Antibody Fv designs against a phage tail protein

The binder covers a mixed surface on a phage tail protein from Pseudomonadota: a helical stretch bearing acidic side chains and leucines, the adjoining loops, and neighbouring strands.

Target sequence: MRVYAQQGDTVDSLCYRHYGRTRGVVEATLELNAGLADLGPILPHGQAVDLPEAPNDQPTISTVKLWD

Starting Fv: VH: QVQLVQSGAEVKKPGASVKVSCKASGYTFTSYHMNWVRQAPRQGLEWMGMITGRLGLTRYAQKFKDRVTMTRDTSTSTVYMELSSLRSEDTAVYYCARKLRPYTGNNAFAYWGQGTLVTVSS VL: DIVMTQTPLSLSVTPGQPASISCRSSESLLYNDGNTLLYWYLHKPGQPPQLLIYLVSNRASGVPDRFSGSGSGTDFTLKISRVEAEDVGVYYCMQSESNLYTFGGGTKVEIK

Backbone model:
Amino acid sequence: MRVYAQQGDTVDSLCYRHYGRTRGVVEATLELNAGLADLGPILPHGQAVDLPEAPNDQPTISTVKLWD
Amino acid sequence: QVQLVQSGAEVKKPGASVKVSCKASGYTFTSYHMNWVRQAPRQGLEWMGMITGRLGLTRYAQKFKDRVTMTRDTSTSTVYMELSSLRSEDTAVYYCARKLRPYTGNNAFAYWGQGTLVTVSS
Amino acid sequence: DIVMTQTPLSLSVTPGQPASISCRSSESLLYNDGNTLLYWYLHKPGQPPQLLIYLVSNRASGVPDRFSGSGSGTDFTLKISRVEAEDVGVYYCMQSESNLYTFGGGTKVEIK
């Protein structure tokens, strides 16, 4: 999904606005958008950002290893 | 030395699927995206999509998004591209390609596999 | 999607003479870091494509200085100052500004 930075956005604020969290999604967003980190901490107004699908929508977190 | 070694040529019938592999060596596999580009006979180069090295995130060209799946296996440093519902127009040479630099806005494809010919014929 | 239009479709060049290839994009390729995200590749018969030029004008490692790239915004040119037999193949421009990368249609260069 493509979104555009608002004035004053960071990757963190953009991710929080879309996902409701930053943990895990900021890293995914930076990996998916090569060069985004080079724009500095505050994104230029109108910067296009492709957001990944939420990584934890799938039951891939291996917390089950705590049980036999 | 960076090397990308692809699986061998394939002959498929319409409606089948093909899965092409690309084994990488000579660099830190998880630091780089892998791209897939094809060329059909008498056609130009066509970017199909890419998969990220660390998290395995994918981005697909709109033309292929319903039929292509890219995966990777970090333990073998191998990327896979699977194209389903094959048609005769999918006859092409398929290339894997790696960026020159890992995380910058410079998206030059500096390293290429040898190519895999996929022939789709009835 | 950003459309990349190359002209001409083919060139037949006498050895030692210059060649010029044009690439036009439907949108500006300028990225917010100040770089213009335009690349050139050569696809020789029987070989994988090879990178010639990155970010408009930077020659890739091992590319002879007879190759040069220029342009800005939406208008770009690849020049070969003296075409040699080894330069035969199809030349492609590519953009990466849109994150859905697109190639031009290609320009075939032949020796006459």

Nothing here is measured in a lab; both the structures and the effect of each swap are computed. Binder residues carry H: or L: for the heavy or light chain, and target residues have no prefix. Numbering runs sequentially along each chain and follows no antibody scheme. Each design is made from, and compared with, the parent sequence, meaning the best one so far.

1. H:R59V and L:Y31M are made together. In CDR-H2, H:Arg59 forms a salt bridge with Asp50, lies against Leu32 and hydrogen-bonds to its backbone. In CDR-L1, L:Tyr31 rests on Gly35 and Leu39. The design is predicted to bind far worse and is dropped. It has no reliable pose, and the loss of the charge, the ring or both could be responsible.

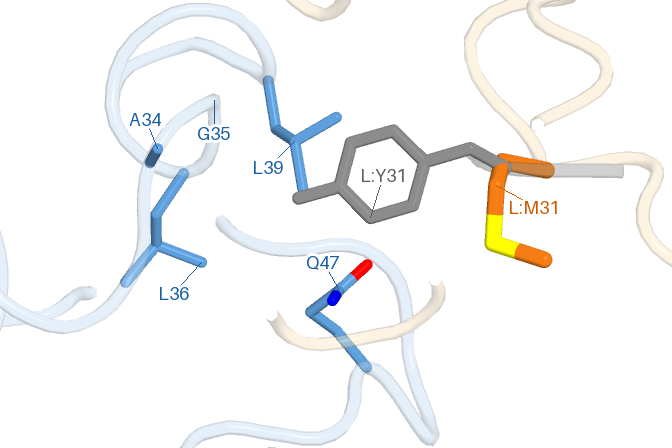
L:Y31M overlaid on the parent pose, with the old side chain gray, the new one orange, and target residues including Gly35 and Leu39 blue. Dashes in these pictures mark polar contacts in a single prediction; the text follows the consensus of the predictions, so the two can differ.

2. H:G105L in CDR-H3 is paired with L:N99Y in CDR-L3. H:Gly105 only grazes Ala34, Gly35 and Asp38, as L:Asn99 does Asn33 and Asp50. This pair comes out behind in the prediction. The binder's placement is uncertain, so crowding by either larger side chain is only a possibility.

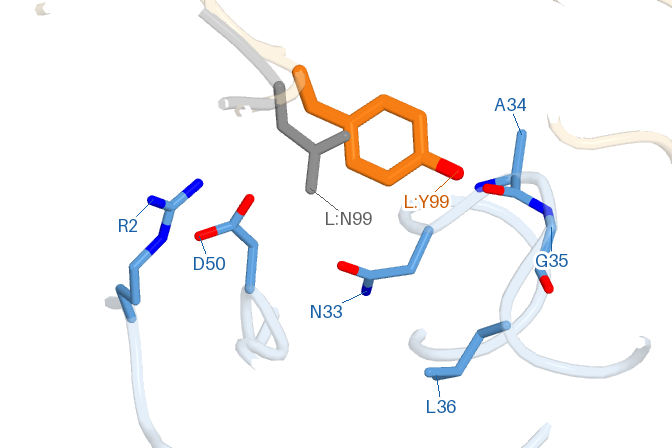
L:N99Y overlaid on the parent pose, near Arg2, Asn33 and Asp50.

3. The swaps are H:L55M and H:Y103N. H:Leu55 in CDR-H2 lies along helix residues Glu27, Ala28 and Glu31, while H:Tyr103 in CDR-H3 shares a backbone-to-backbone hydrogen bond with Gly35. The result is a better predicted binder and becomes the parent sequence. Methionine keeps leucine's contacts, including a backbone hydrogen bond to Glu31, whereas H:Asn103 merely skims Ala34, Gly35 and Asp38. L:Asn99 now meets Asp50, but L:Tyr31 leaves Gly35 and L:Ser98 loses its backbone bond to Arg2. These shifts do not clearly explain the gain.

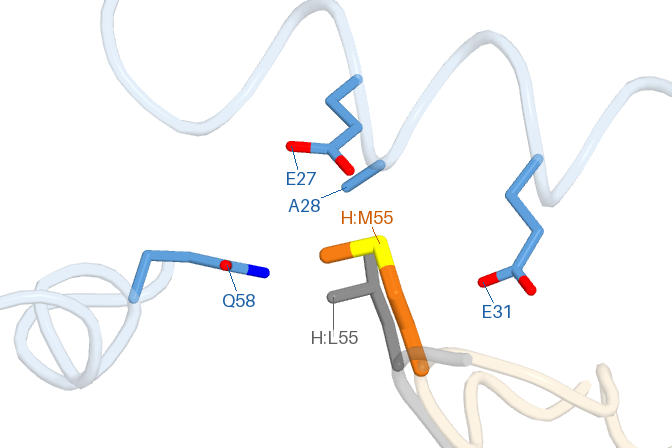
H:L55M beside Glu27, Ala28 and Glu31.

4. H:T30K and H:T52R place positive charges near Glu31. H:Thr30 in CDR-H1 hardly reaches it, while H:Thr52 in CDR-H2 hydrogen-bonds to it and also contacts Leu32. Predicted binding is far worse, and no dependable pose emerges. Although the charges complement glutamate, arginine may be too long for threonine's niche; the two swaps cannot be separated here.

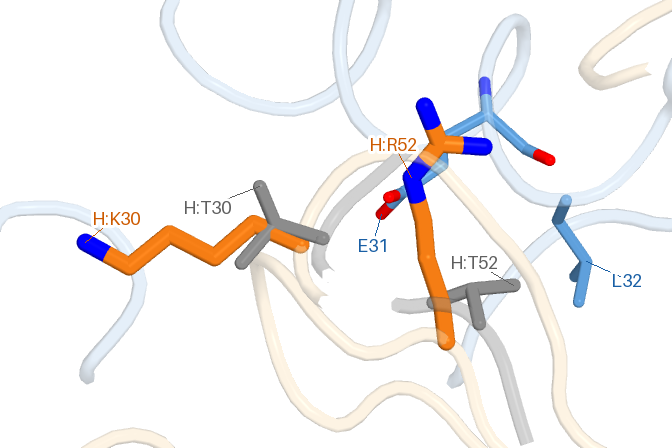
H:T52R and H:T30K overlaid on the parent pose, with Glu31 and Leu32.

5. L:Y31M is combined with L:N99F. L:Tyr31 leans on Leu39, and L:Asn99 touches Arg2 and hydrogen-bonds to Asp50. The design comes out far behind in the prediction. With no trustworthy model of the complex, this result alone cannot show which swap does the damage.

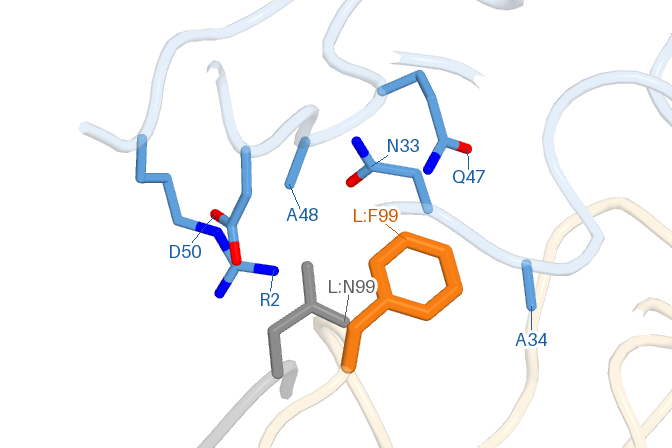
L:N99F overlaid on the parent pose, near Arg2, Ala48 and Asp50.

6. H:G105A adds a methyl group where H:Gly105 brushes the loop residues Ala34 and Gly35. It is predicted to bind better and is carried forward. Alanine touches the same residues just as lightly, so the contacts offer no explanation. It may steady CDR-H3, since alanine allows fewer backbone conformations than glycine.

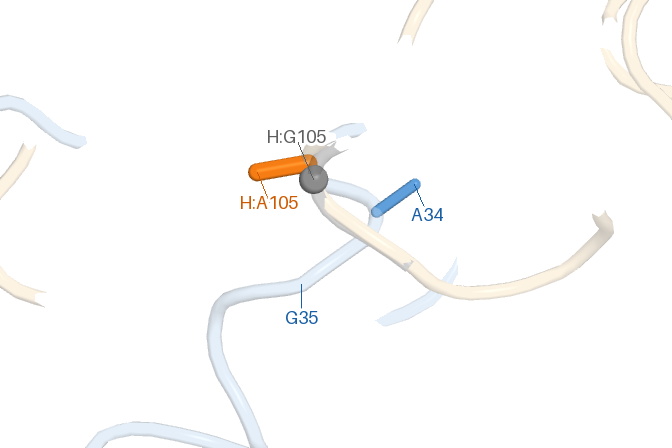
H:G105A next to Ala34 and Gly35.

7. L:D33I replaces a CDR-L1 aspartate that has only glancing contact with Leu39. This is a far poorer predicted binder. Isoleucine finds no lasting contact, H:Arg59 loses its bond to the Leu32 backbone, L:Asn32 leaves Pro44, and L:Asn99 loses a hydrogen bond to Arg2. Such scattered losses suggest that the aspartate supports the loop's shape and, through it, the seating of the Fv.

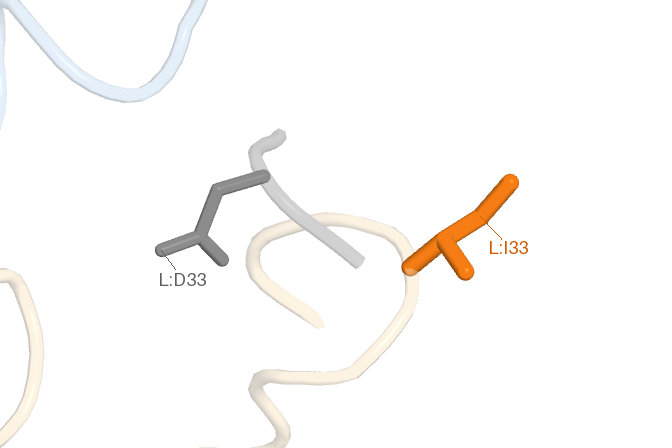
L:D33I with the parent binder overlaid on the new pose, and no target residue near enough to draw.

8. L:Y31M is made alone, removing a ring that sits against Leu39 and Gln47. In the prediction it falls far behind. Methionine makes no consistent contact, H:Arg59 loses its bond to Leu32, and L:Asn99 loosens from Arg2 and Asp50. A flexible chain apparently cannot replace the broad, rigid ring. This swap could be enough to account for designs 1 and 5.

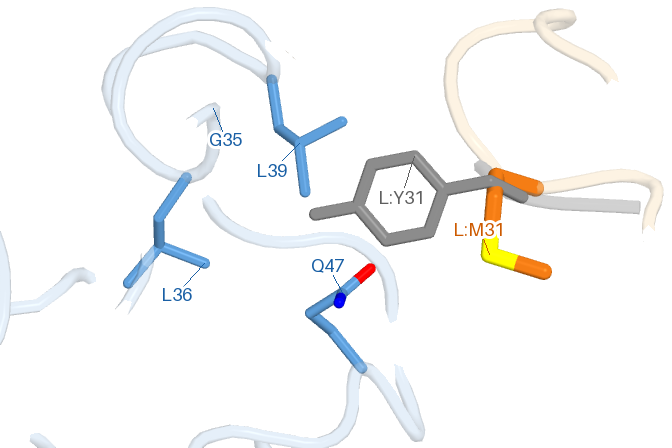
L:Y31M with Gly35, Leu36, Leu39 and Gln47.

9. H:M55L restores leucine where H:Met55 lies over Ala28 and Glu31. Predicted binding is about the same, and the parent sequence keeps methionine. Leucine retains the backbone bond to Glu31 and also reaches Glu27. The two seem interchangeable, which points indirectly to H:Y103N as the useful swap in design 3.

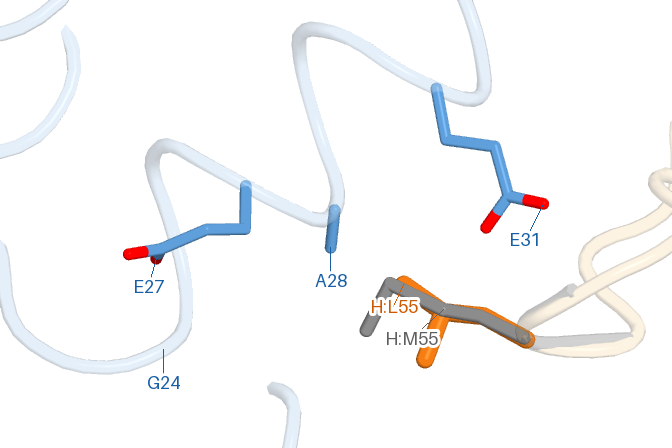
H:M55L beside Gly24, Glu27, Ala28 and Glu31.

10. H:M55L now comes with H:A105L. H:Met55 covers Ala28 and Glu31, and H:Ala105 sits at the fringe of Ala34 and Gly35. The design is predicted to bind far worse. H:Leu55 behaves as before, while H:Leu105 presses on Gly35. H:Arg59 gains contact with Leu32 and L:Ser98 bonds to Arg2, but L:Asn99 loses its hydrogen bonds to Arg2 and Asp50. Since H:M55L alone is neutral, the likely cause is H:Leu105, whose bulk may shift the binder.

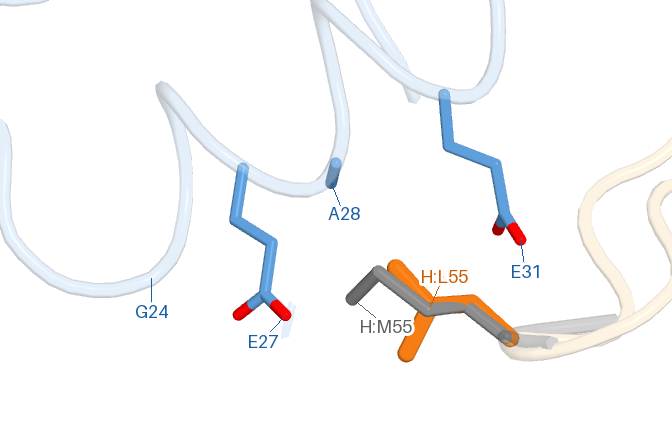
H:M55L in the paired swap, with Glu27, Ala28 and Glu31.

11. L:N99F is made alone, replacing an asparagine that contacts and hydrogen-bonds to both Arg2 and Asp50. It comes out ahead in the prediction and joins the parent sequence. Phenylalanine spreads across strand residues Arg2, Ala48, Val49 and Asp50. Covering this patch probably outweighs the lost hydrogen bonds, which water can supply to exposed charged groups. In design 5, L:Y31M seems to have masked the benefit.

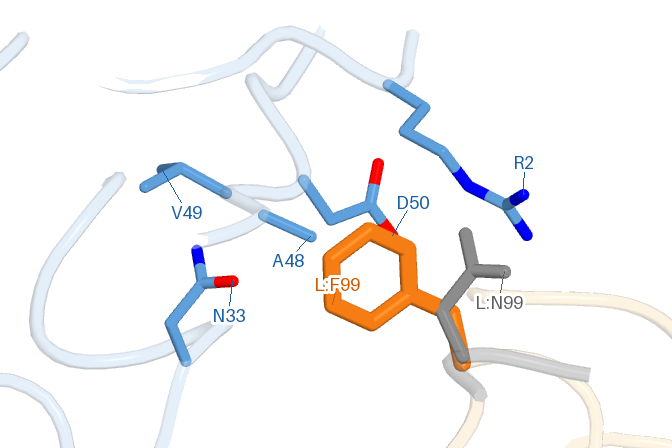
L:N99F with Arg2, Ala48, Val49 and Asp50.

12. H:M55Y puts a ring where methionine meets Ala28 and Glu31. The swap yields a poorer predicted binder. Tyrosine keeps those contacts and the backbone bond, and adds Glu27 just as leucine does, so the contacts do not explain the drop. A large, rigid side chain may fit this helix face less comfortably.

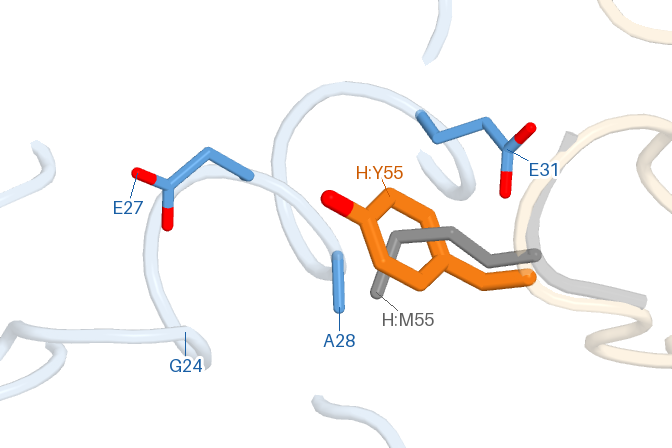
H:M55Y beside Gly24, Glu27, Ala28 and Glu31.

13. H:R59V is made alone, at the arginine that pairs with Asp50 and bonds to the Leu32 backbone. The prediction puts it far behind. Valine still touches Leu32 but can make neither polar interaction, and L:Phe99 loses Arg2, Ala48 and Val49. New contacts elsewhere with Glu27, Glu31 and Gly35 do not compensate. Arginine's reach and charge probably hold the binder against the strands.

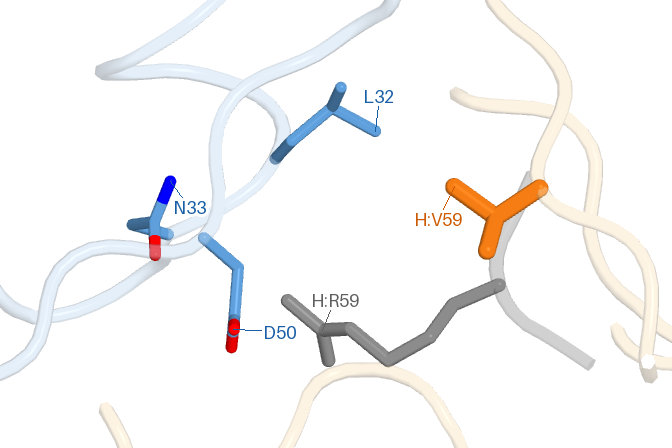
H:R59V with Leu32, Asn33 and Asp50.

14. H:T58W is paired with L:N32Y. H:Thr58 in CDR-H2 scarcely meets Leu32, while L:Asn32 in CDR-L1 nestles against Leu39 and Pro44 and hydrogen-bonds to Gln47. Together they are predicted to bind far worse. Tryptophan only skirts Leu32 and Glu53. Tyrosine contacts Leu39, Pro44 and Gln47, but its hydrogen bond goes to the His45 backbone instead. Either that exchange or a disturbance of CDR-H2 could be the cost.

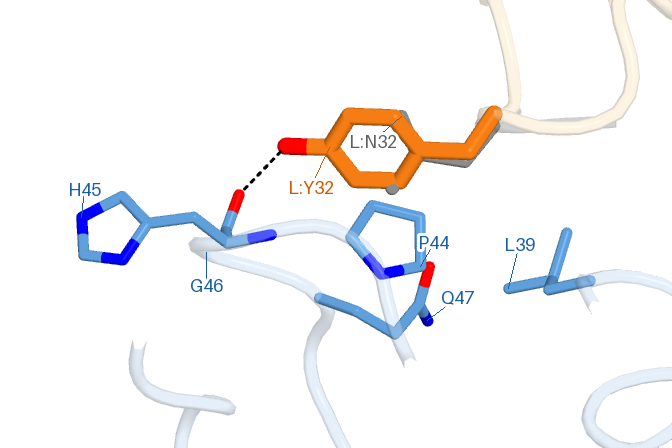
L:N32Y among Leu39, Pro44, His45 and Gln47.

15. H:T52A trims the threonine that hydrogen-bonds to Glu31 and touches Leu32. The design comes out behind in the prediction. Alanine stays against Glu31 but loses both the bond and Leu32, suggesting that threonine's hydroxyl and modest bulk suit this spot.

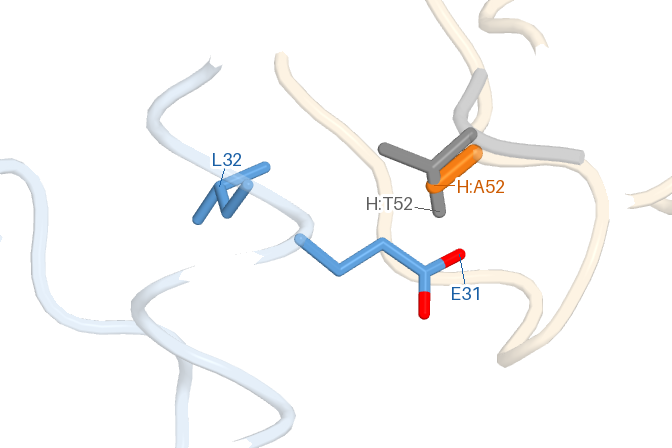
H:T52A next to Glu31 and Leu32.

16. H:T52Y and L:Y31L replace the threonine at Glu31 and Leu32 and the tyrosine on Leu39. The combination is a far poorer predicted binder, with no well-defined pose. Neither swap is isolated, but the result is consistent with limited room at H:Thr52 and a need for the ring of L:Tyr31.

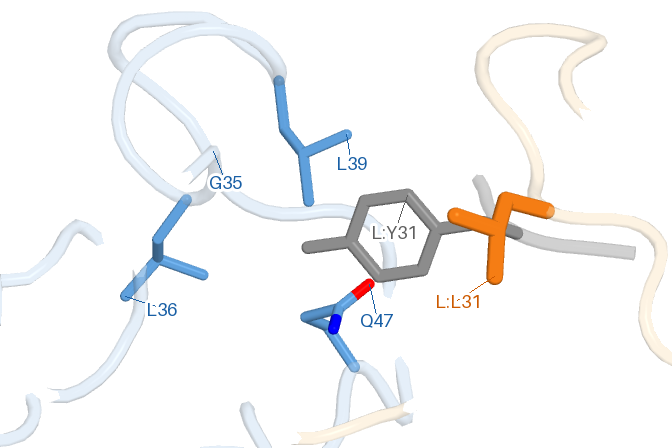
L:Y31L overlaid on the parent pose, near Gly35, Leu39 and Gln47.

The best overall is design 11, carrying H:L55M, H:Y103N, H:G105A and L:N99F. It is predicted to bind far better than the starting Fv, and its interface is modelled with confidence.

Final Fv: VH: QVQLVQSGAEVKKPGASVKVSCKASGYTFTSYHMNWVRQAPRQGLEWMGMITGRMGLTRYAQKFKDRVTMTRDTSTSTVYMELSSLRSEDTAVYYCARKLRPNTANNAFAYWGQGTLVTVSS VL: DIVMTQTPLSLSVTPGQPASISCRSSESLLYNDGNTLLYWYLHKPGQPPQLLIYLVSNRASGVPDRFSGSGSGTDFTLKISRVEAEDVGVYYCMQSESFLYTFGGGTKVEIK

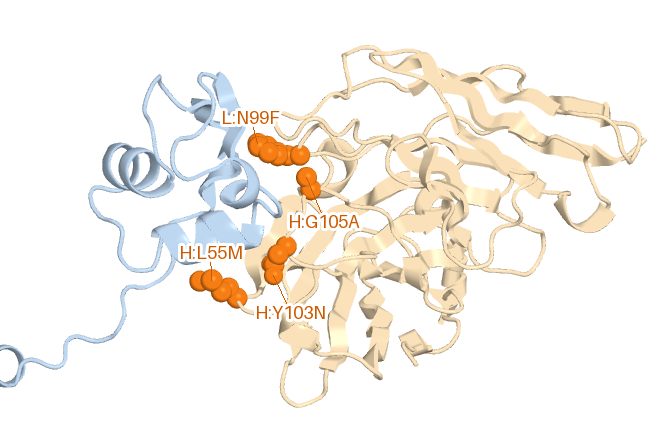
The whole final complex, with the target pale blue, the binder pale orange and the side chains changed from the start as orange spheres.

The predictions favor a binder that holds the helix around Glu31 and Leu32 with CDR-H2. They prefer a small hydroxyl side chain at H:Thr52, methionine or leucine at H:55, and the long, positive H:Arg59 linking Leu32 to Asp50. H:His33, H:Arg54 and H:Leu57 also contact this helix, but are untested. On the light chain, the predictions favor aromatic rings, with L:Tyr31 on Leu39 and L:Phe99 across the strands. L:Asp33 is worth keeping despite its slight contact, as is L:Asn32 on weaker evidence. CDR-H3 does best with a light touch near Gly35, using alanine at H:105 and probably asparagine at H:103.

The predictions argue against leucine at H:105, tyrosine at H:55, isoleucine at L:33, and giving up H:Thr52, H:Arg59 or L:Tyr31. A swap that fares badly only in a pair still deserves a test alone, as L:N99F shows.